Designing a nanobody against 6-carboxy-5,6,7,8-tetrahydropterin synthase

The starting design was a 124-residue nanobody (VHH) with no reliably predicted position on its target, bacterial 6-carboxy-5,6,7,8-tetrahydropterin synthase. All structures and outcomes here came from a structure prediction model rather than measurement, so real binding may differ.

Target sequence: MYKAKVISYFSAAHFLRNYKGKCEKLHGHNWKVEVVLSKKSLNKTGMVMDFNEIKKILNEVLKDLDHKCLNELDYFKKKNPSSEEIACYIWLNLRKSIKYPSWLEEVRVWETENSCAIFSQKKG

Starting nanobody: QVQLQESGGGLVQAGGSLRLSCAASGRTSSIFLLGWFRQAPGKEREFVATVFWSAGGAVYADFVKGRFTLSRDNAKNMVYLQMNSLKPEDTAVYYCGAIRPNTGGSGEGYADYWGQGTQVTVSS

Predicted starting complex, target first:
Amino acid sequence: MYKAKVISYFSAAHFLRNYKGKCEKLHGHNWKVEVVLSKKSLNKTGMVMDFNEIKKILNEVLKDLDHKCLNELDYFKKKNPSSEEIACYIWLNLRKSIKYPSWLEEVRVWETENSCAIFSQKKG
Amino acid sequence: QVQLQESGGGLVQAGGSLRLSCAASGRTSSIFLLGWFRQAPGKEREFVATVFWSAGGAVYADFVKGRFTLSRDNAKNMVYLQMNSLKPEDTAVYYCGAIRPNTGGSGEGYADYWGQGTQVTVSS
Repeated sequence: MYKAKVISYFSAAHFLRNYKGKCEKLHGHNWKVEVVLSKKSLNKTGMVMDFNEIKKILNEVLKDLDHKCLNELDYFKKKNPSSEEIACYIWLNLRKSIKYPSWLEEVRVWETENSCAIFSQKKG
Repeated sequence: QVQLQESGGGLVQAGGSLRLSCAASGRTSSIFLLGWFRQAPGKEREFVATVFWSAGGAVYADFVKGRFTLSRDNAKNMVYLQMNSLKPEDTAVYYCGAIRPNTGGSGEGYADYWGQGTQVTVSS
């Protein structure tokens, strides 16, 4: 398997509903996002996919999150915008935009330098 | 360090209007969110409205939407809260609060820096 990873960032505010603790109050993060594509074979130029193309698609998805209160997005009206649900949101939207959705292996969302959430469908 | 100074509080009749001001000084480049919180007697401090400091864009609590408007003056390092259609339940001490990025989960309250507060009293 050949793999390609791109990294991008977004900044947003959120709070967690029905949670007792500091995260139930509005706060914000500079989230780091990692996206991994995988293929068994390379294209004609020896790549999984052009890194610039992957990053362009990712940045369009992140544009909907960037500098927003995530709780105001329709997707997060009935779901807490935890890092886990944010990873799932990004994964779902990337699958809509990537020509071959099966190439999308995982999305990682880093809330801090030491903590990330991962969404993936390859591990059943 | 960030210093925050509120002004513009006072006594007003129900249905009336007030405009609150918050002046930020010091290391204002470290601010991610700047805005307003309030605390009524015997209640916890609650989020009212905040702006993403560098990019603009306001986030409002549901209970104030349509009545309160947040604005920012970048040249003066000021944020303003225009409060219209005031109700007796809006009576509280209003605090300016500044939130730094990546501050989830470990501190007390909503913000890293607070002003001293300004009293708003709405009489019927």

Positions are numbered sequentially along each chain, not by an antibody scheme. Every replacement was made in the nanobody, and each mutant was compared with the current lead, the best design up to that point.

1. Changing N to S at position 102, in CDR3, came out ahead in the prediction. The previously unplaced nanobody settled with S102 against target H29 and a backbone-to-backbone hydrogen bond to target G28. The smaller side chain may have eased that close approach. This mutant became the current lead.

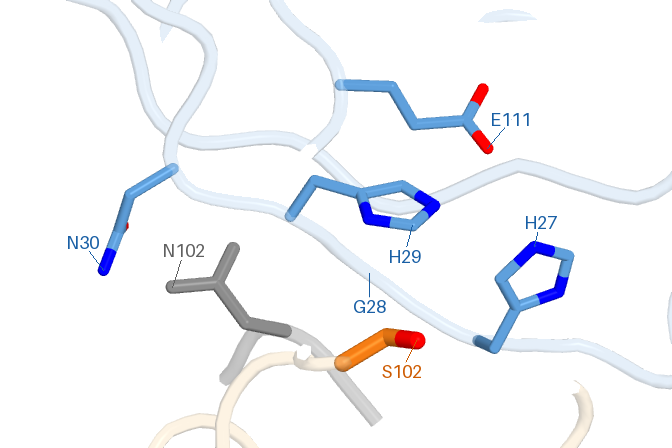
N to S at position 102 beside target H27, G28 and H29, with the old side chain gray, the new one orange and target residues blue. Each close-up shows one of several predicted models, with close polar atoms joined by dashes; only those that persist from model to model count as bonds in the text.

2. S to P at position 106 with Y to R at position 110, both in CDR3, was strongly disfavored by the calculation. S106 had grazed target K22 and C23, and Y110 had rested against target K25, but the mutant could not be placed reliably. Arginine may have repelled the lysine, or proline may have constrained the loop.

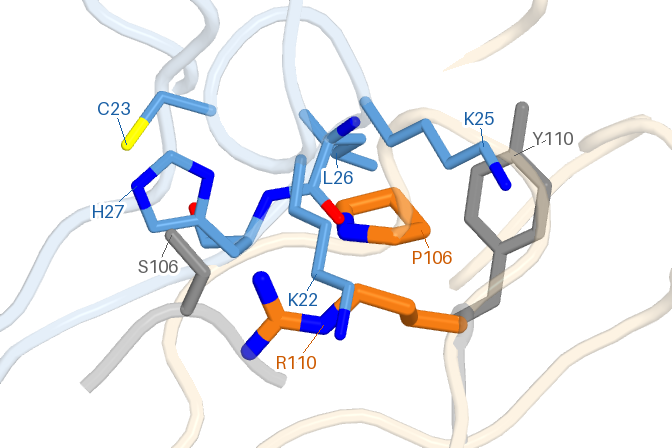
Y to R at position 110 and S to P at position 106, overlaid on the earlier pose near target K22, C23 and K25.

3. A to L at position 55, in CDR2, with Y to K at position 110 was a far poorer predicted binder. A55 had touched target H67, and Y110 target K25, and no dependable pose remained. A positive charge beside K25 was again a suspect, though leucine may also have crowded H67.

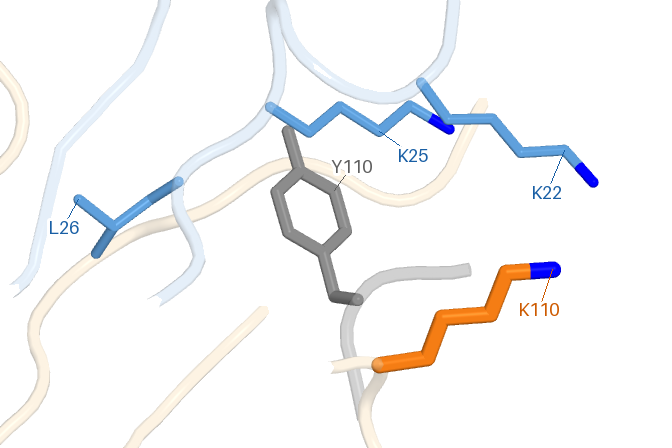
Y to K at position 110, overlaid on the earlier pose near target K22, K25 and L26.

4. S to D at position 102 with G to L at position 107 was predicted to be neutral. D102 kept the backbone bond to target G28, lay against H27 as well as H29, and added a backbone hydrogen bond to H29. L107 lost the glycine's faint contact with target K22. Neither replacement was kept.

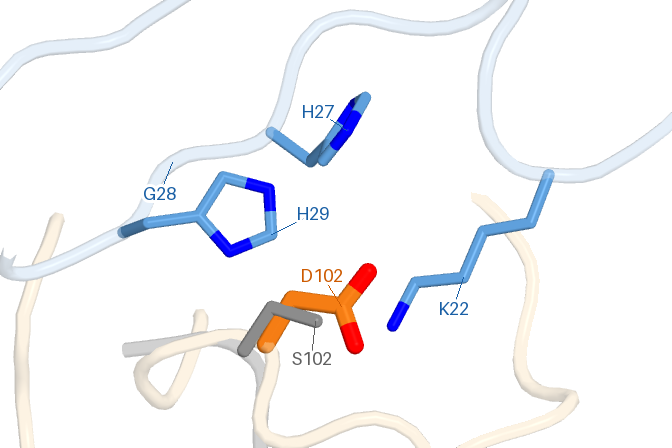
S to D at position 102 with target H27, G28 and H29.

5. S to D at position 106 with Y to N at position 110 underperformed in silico. The pose became uncertain, leaving no replacement in view for the light contacts with target K22 and C23 or the tyrosine's contact with K25. Asparagine probably offered that lysine too little surface, though its effect was not isolated.

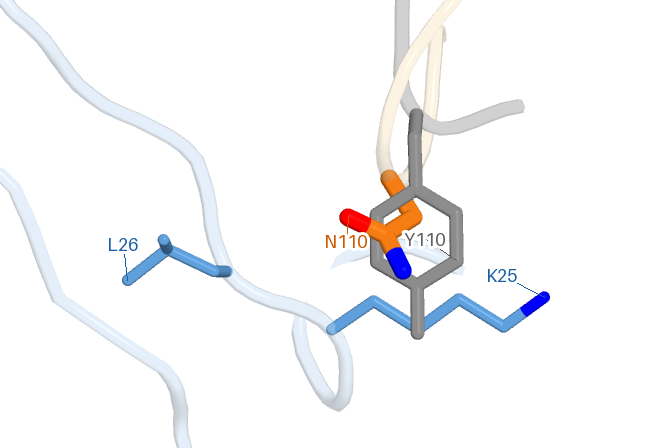
Y to N at position 110 near target K25 and L26.

6. F to S at position 52, in CDR2, was predicted to be highly deleterious. F52 had nestled among target A12, A13, H67 and K68, and without it the nanobody had no settled position. The ring apparently filled a space that a small polar side chain could not.

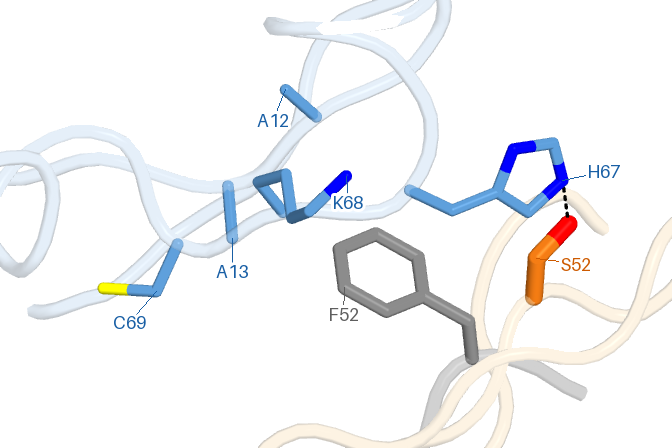
F to S at position 52 among target A12, A13, H67 and K68.

7. G to S at position 104 with A to P at position 111, both in CDR3, came out behind in the prediction. G104 had only brushed target T112, and A111 had no consistent partner, so contacts did not explain why the pose became unreliable. Both replacements restrict the backbone, which may have mattered.

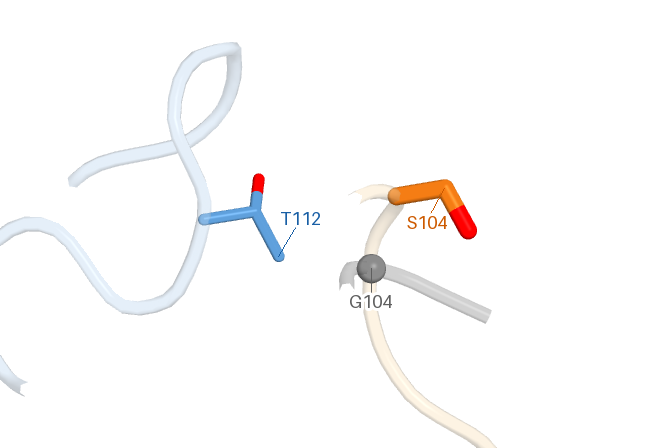
G to S at position 104 near target T112.

8. F to N at position 52 with G to N at position 104 underperformed badly in silico, and its placement was uncertain. Losing the ring between target A12, A13, H67 and K68 was the likelier cause, given mutant 6, though the change beside target T112 may have contributed.

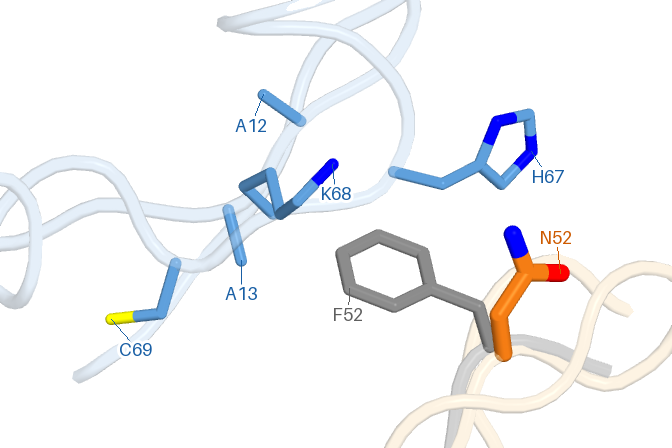
F to N at position 52, overlaid on the earlier pose among target A12, A13, H67 and K68.

9. A to V at position 55 with G to N at position 57, both in CDR2, was favored by the calculation. V55 maintained the contact with target H67, while N57 formed a hydrogen bond to the H67 backbone where glycine had made no lasting contact. The new bond or valine's extra nonpolar surface could have helped. Both entered the current lead.

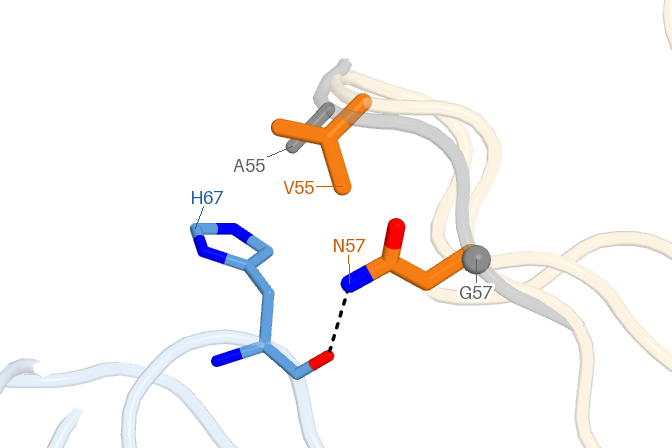
A to V at position 55 and G to N at position 57 beside target H67.

10. F to L at position 52 with Y to F at position 110 was a much poorer predicted binder. Conservative as both replacements were, the model no longer settled on a pose. Leucine may not have matched the flat ring's fit against target A12, A13, H67 and K68, or the tyrosine hydroxyl may have mattered near target K25.

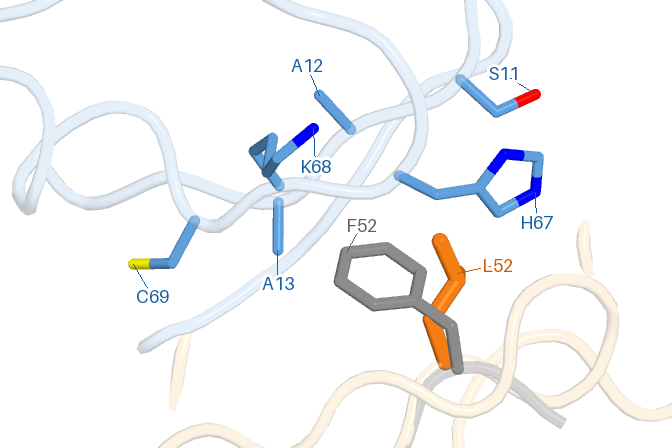
F to L at position 52, overlaid on the earlier pose among target A12, A13, H67 and K68.

11. S to Y at position 54, in CDR2, with S to A at position 102 was disfavored by the calculation. S54 had hydrogen-bonded to target H67, whereas the bulky Y54 found no regular partner. A102 kept the backbone bond to target G28 and touched H29, but lacked the lead's hydrogen bond to H29. Either loss could have been responsible.

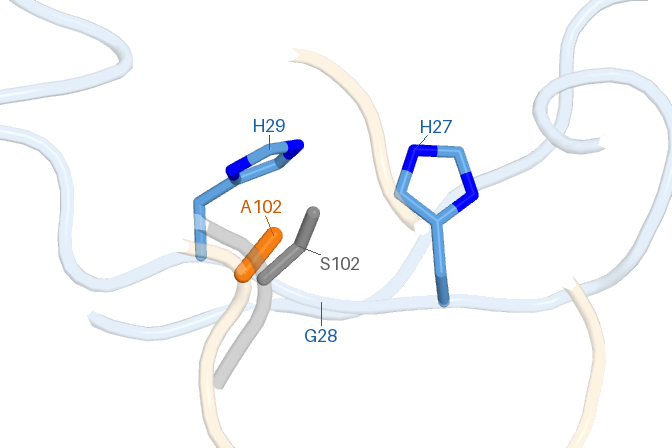
S to A at position 102 with target H27, G28 and H29.

12. N to Q at position 57 with S to L at position 106 came out far behind in the prediction, with no trustworthy pose. Glutamine may have been too long to reproduce the N57 bond to the target H67 backbone. Leucine also put a greasy group where serine had skimmed the charged target K22.

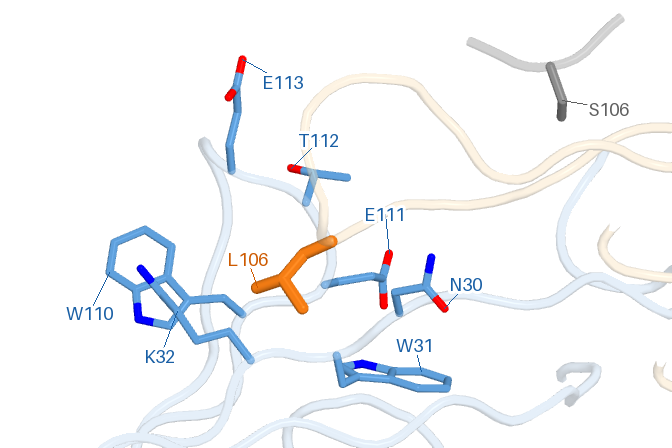
S to L at position 106, overlaid on the earlier pose with target N30, W110, E111 and T112.

13. F to N at position 32, in CDR1, with S to L at position 102 was predicted to be strongly deleterious. F32 had covered target S11, A12 and G28, and S102 had bonded to G28 and H29. The mutant's position was unresolved, perhaps because nonpolar cover was lost or because leucine obstructed the backbone pairing.

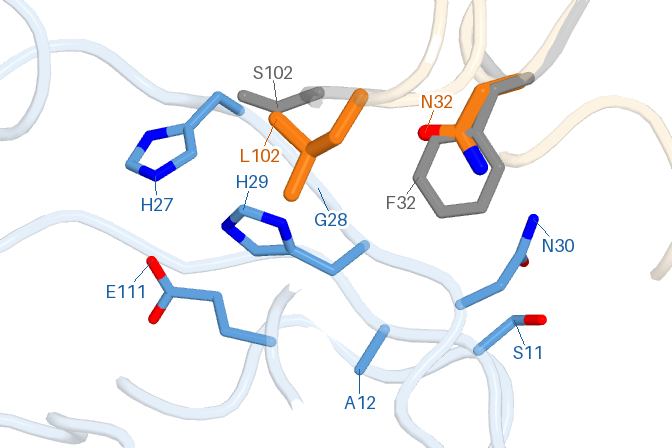
F to N at position 32 and S to L at position 102, overlaid on the earlier pose near target S11, A12, G28 and H29.

14. F to L at position 32 with S to E at position 106 outperformed the current lead in silico. L32 gave up target S11 and A12 but stayed against G28. E106 turned a glancing contact with target K22 into a salt bridge and a backbone hydrogen bond, and nanobody P101 came to rest on target H29. Charge pairing was a plausible contributor, though it was not isolated. Both replacements were carried forward.

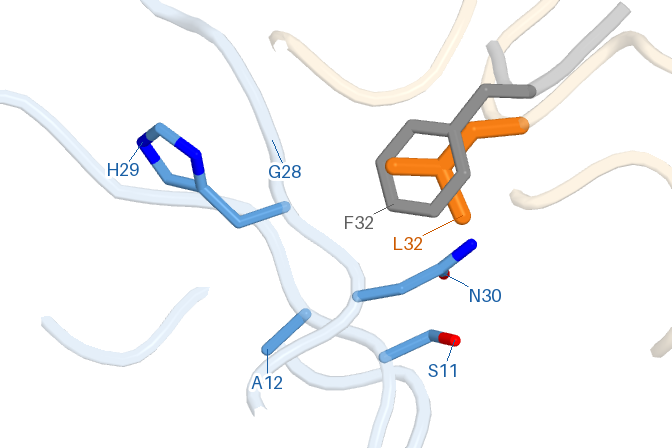
F to L at position 32 near target S11, A12 and G28.

15. F to Y at position 52 was heavily disfavored by the calculation. One added hydroxyl was enough to leave the pose undetermined. The space among target A12, A13, H67 and K68 seemingly needed a ring but could not accommodate a polar tip.

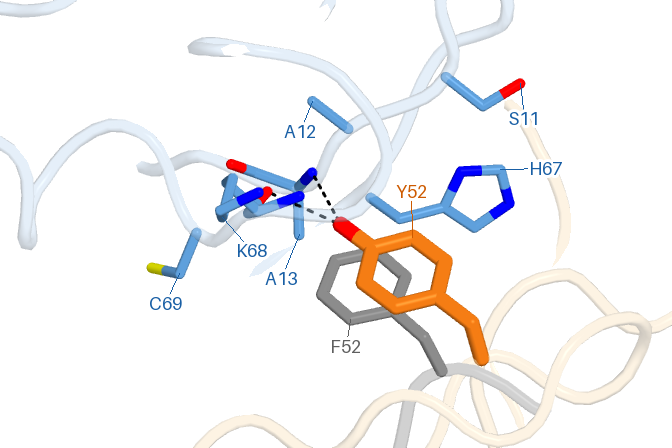
F to Y at position 52 among target A12, A13, H67 and K68.

16. L to Y at position 33, in CDR1, with G to E at position 104 was a far poorer predicted binder. The old residues had made only light contacts, L33 with target A13 and L26, and G104 with target T112. Either larger side chain may have lacked room, since no convincing pose emerged.

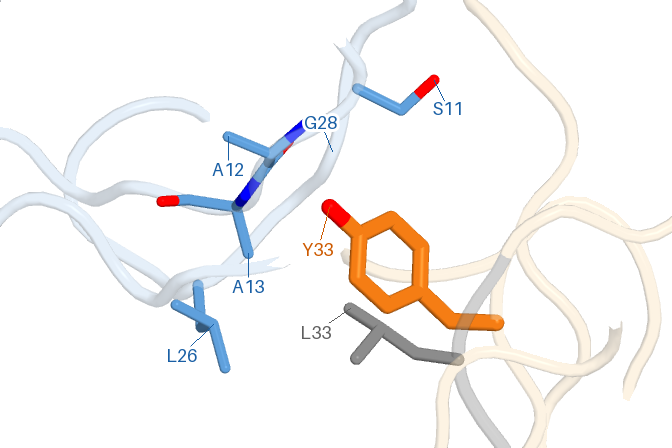
L to Y at position 33 near target A12, A13 and L26.

17. S to N at position 102 with Y to E at position 110 came out behind in the prediction. N102 kept the hydrogen bonds to target G28 and H29, so asparagine could fit in this background. E110 still touched target K25, but the salt bridge to that lysine came from framework E44, and E106 lost its backbone bond to target K22. Contacts alone did not clearly explain the decline.

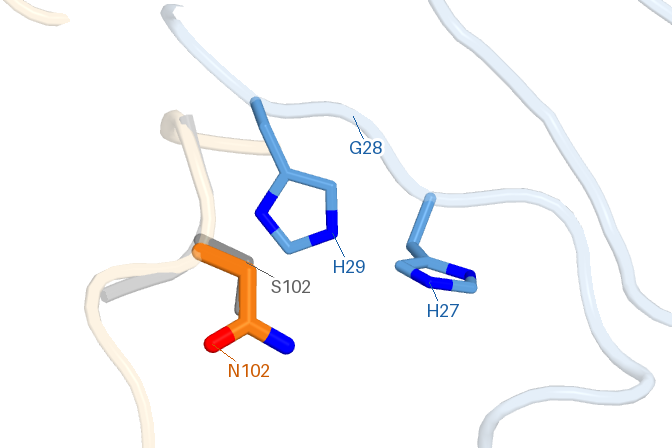
S to N at position 102 with target H27, G28 and H29.

18. I to H at position 99 with G to D at position 109, both in CDR3, was predicted to be beneficial. I99 had merely grazed target L26, whereas H99 lay against H27 and hydrogen-bonded to the G28 backbone. D109 turned a faint contact with target K25 into a salt bridge. Together these gains apparently outweighed the loss of the E106 backbone bond to target K22, and both replacements were kept.

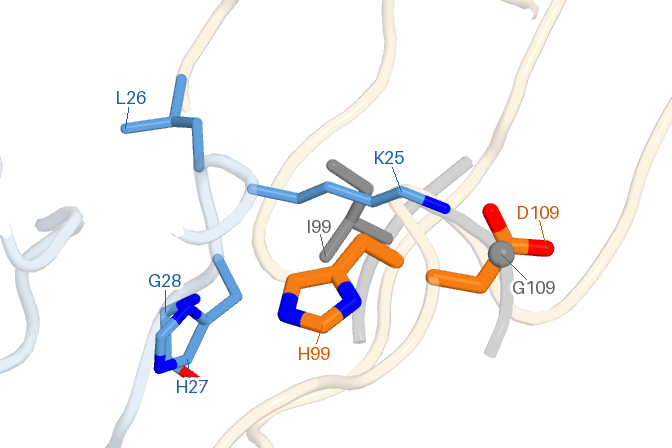
I to H at position 99 and G to D at position 109 with target K25, L26, H27 and G28.

Mutant 18 was the best design overall, carrying L32, V55, N57, H99, S102, E106 and D109. It came out far ahead of the start in the prediction, with a confidently modelled interface.

Final nanobody: QVQLQESGGGLVQAGGSLRLSCAASGRTSSILLLGWFRQAPGKEREFVATVFWSVGNAVYADFVKGRFTLSRDNAKNMVYLQMNSLKPEDTAVYYCGAHRPSTGGEGEDYADYWGQGTQVTVSS

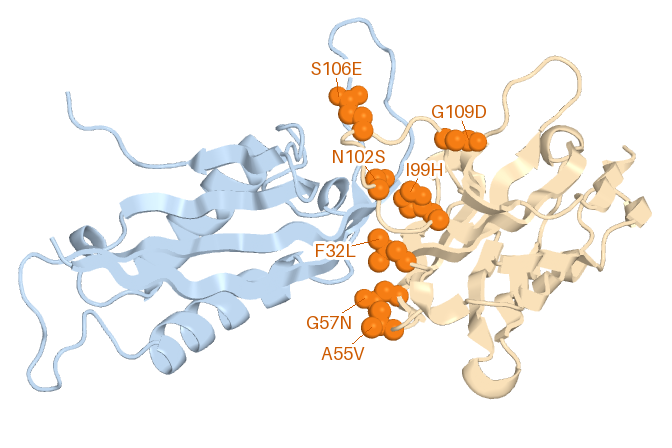
The whole final complex, with the target pale blue, the nanobody pale orange and side chains that differ from the start as orange spheres.

The predictions favored phenylalanine at nanobody position 52, set among target A12, A13, H67 and K68. Serine and tyrosine each did much worse there on their own. Nearby, the favored design surrounded target H67 with a small nonpolar V55 and short hydrogen-bonding side chains, S54 and N57. Further nonpolar contacts came from L32 on target G28 and H29, L33 on A13, framework F47 on L26 and V59 on C69.

Along target H27 to N30, the calculation favored backbone hydrogen bonding, supplied by H99 and a small polar S102, with P101 lying alongside. At target K25 it favored an acidic D109 together with Y110. E106 arrived in a favorable pair but had no firm contact in the final model.

The predictions argued against replacing F52 and, less certainly because these were tested only in pairs, against replacing Y110 or G104, placing positive charge beside target K25, or adding bulk at positions 33, 54 and 57.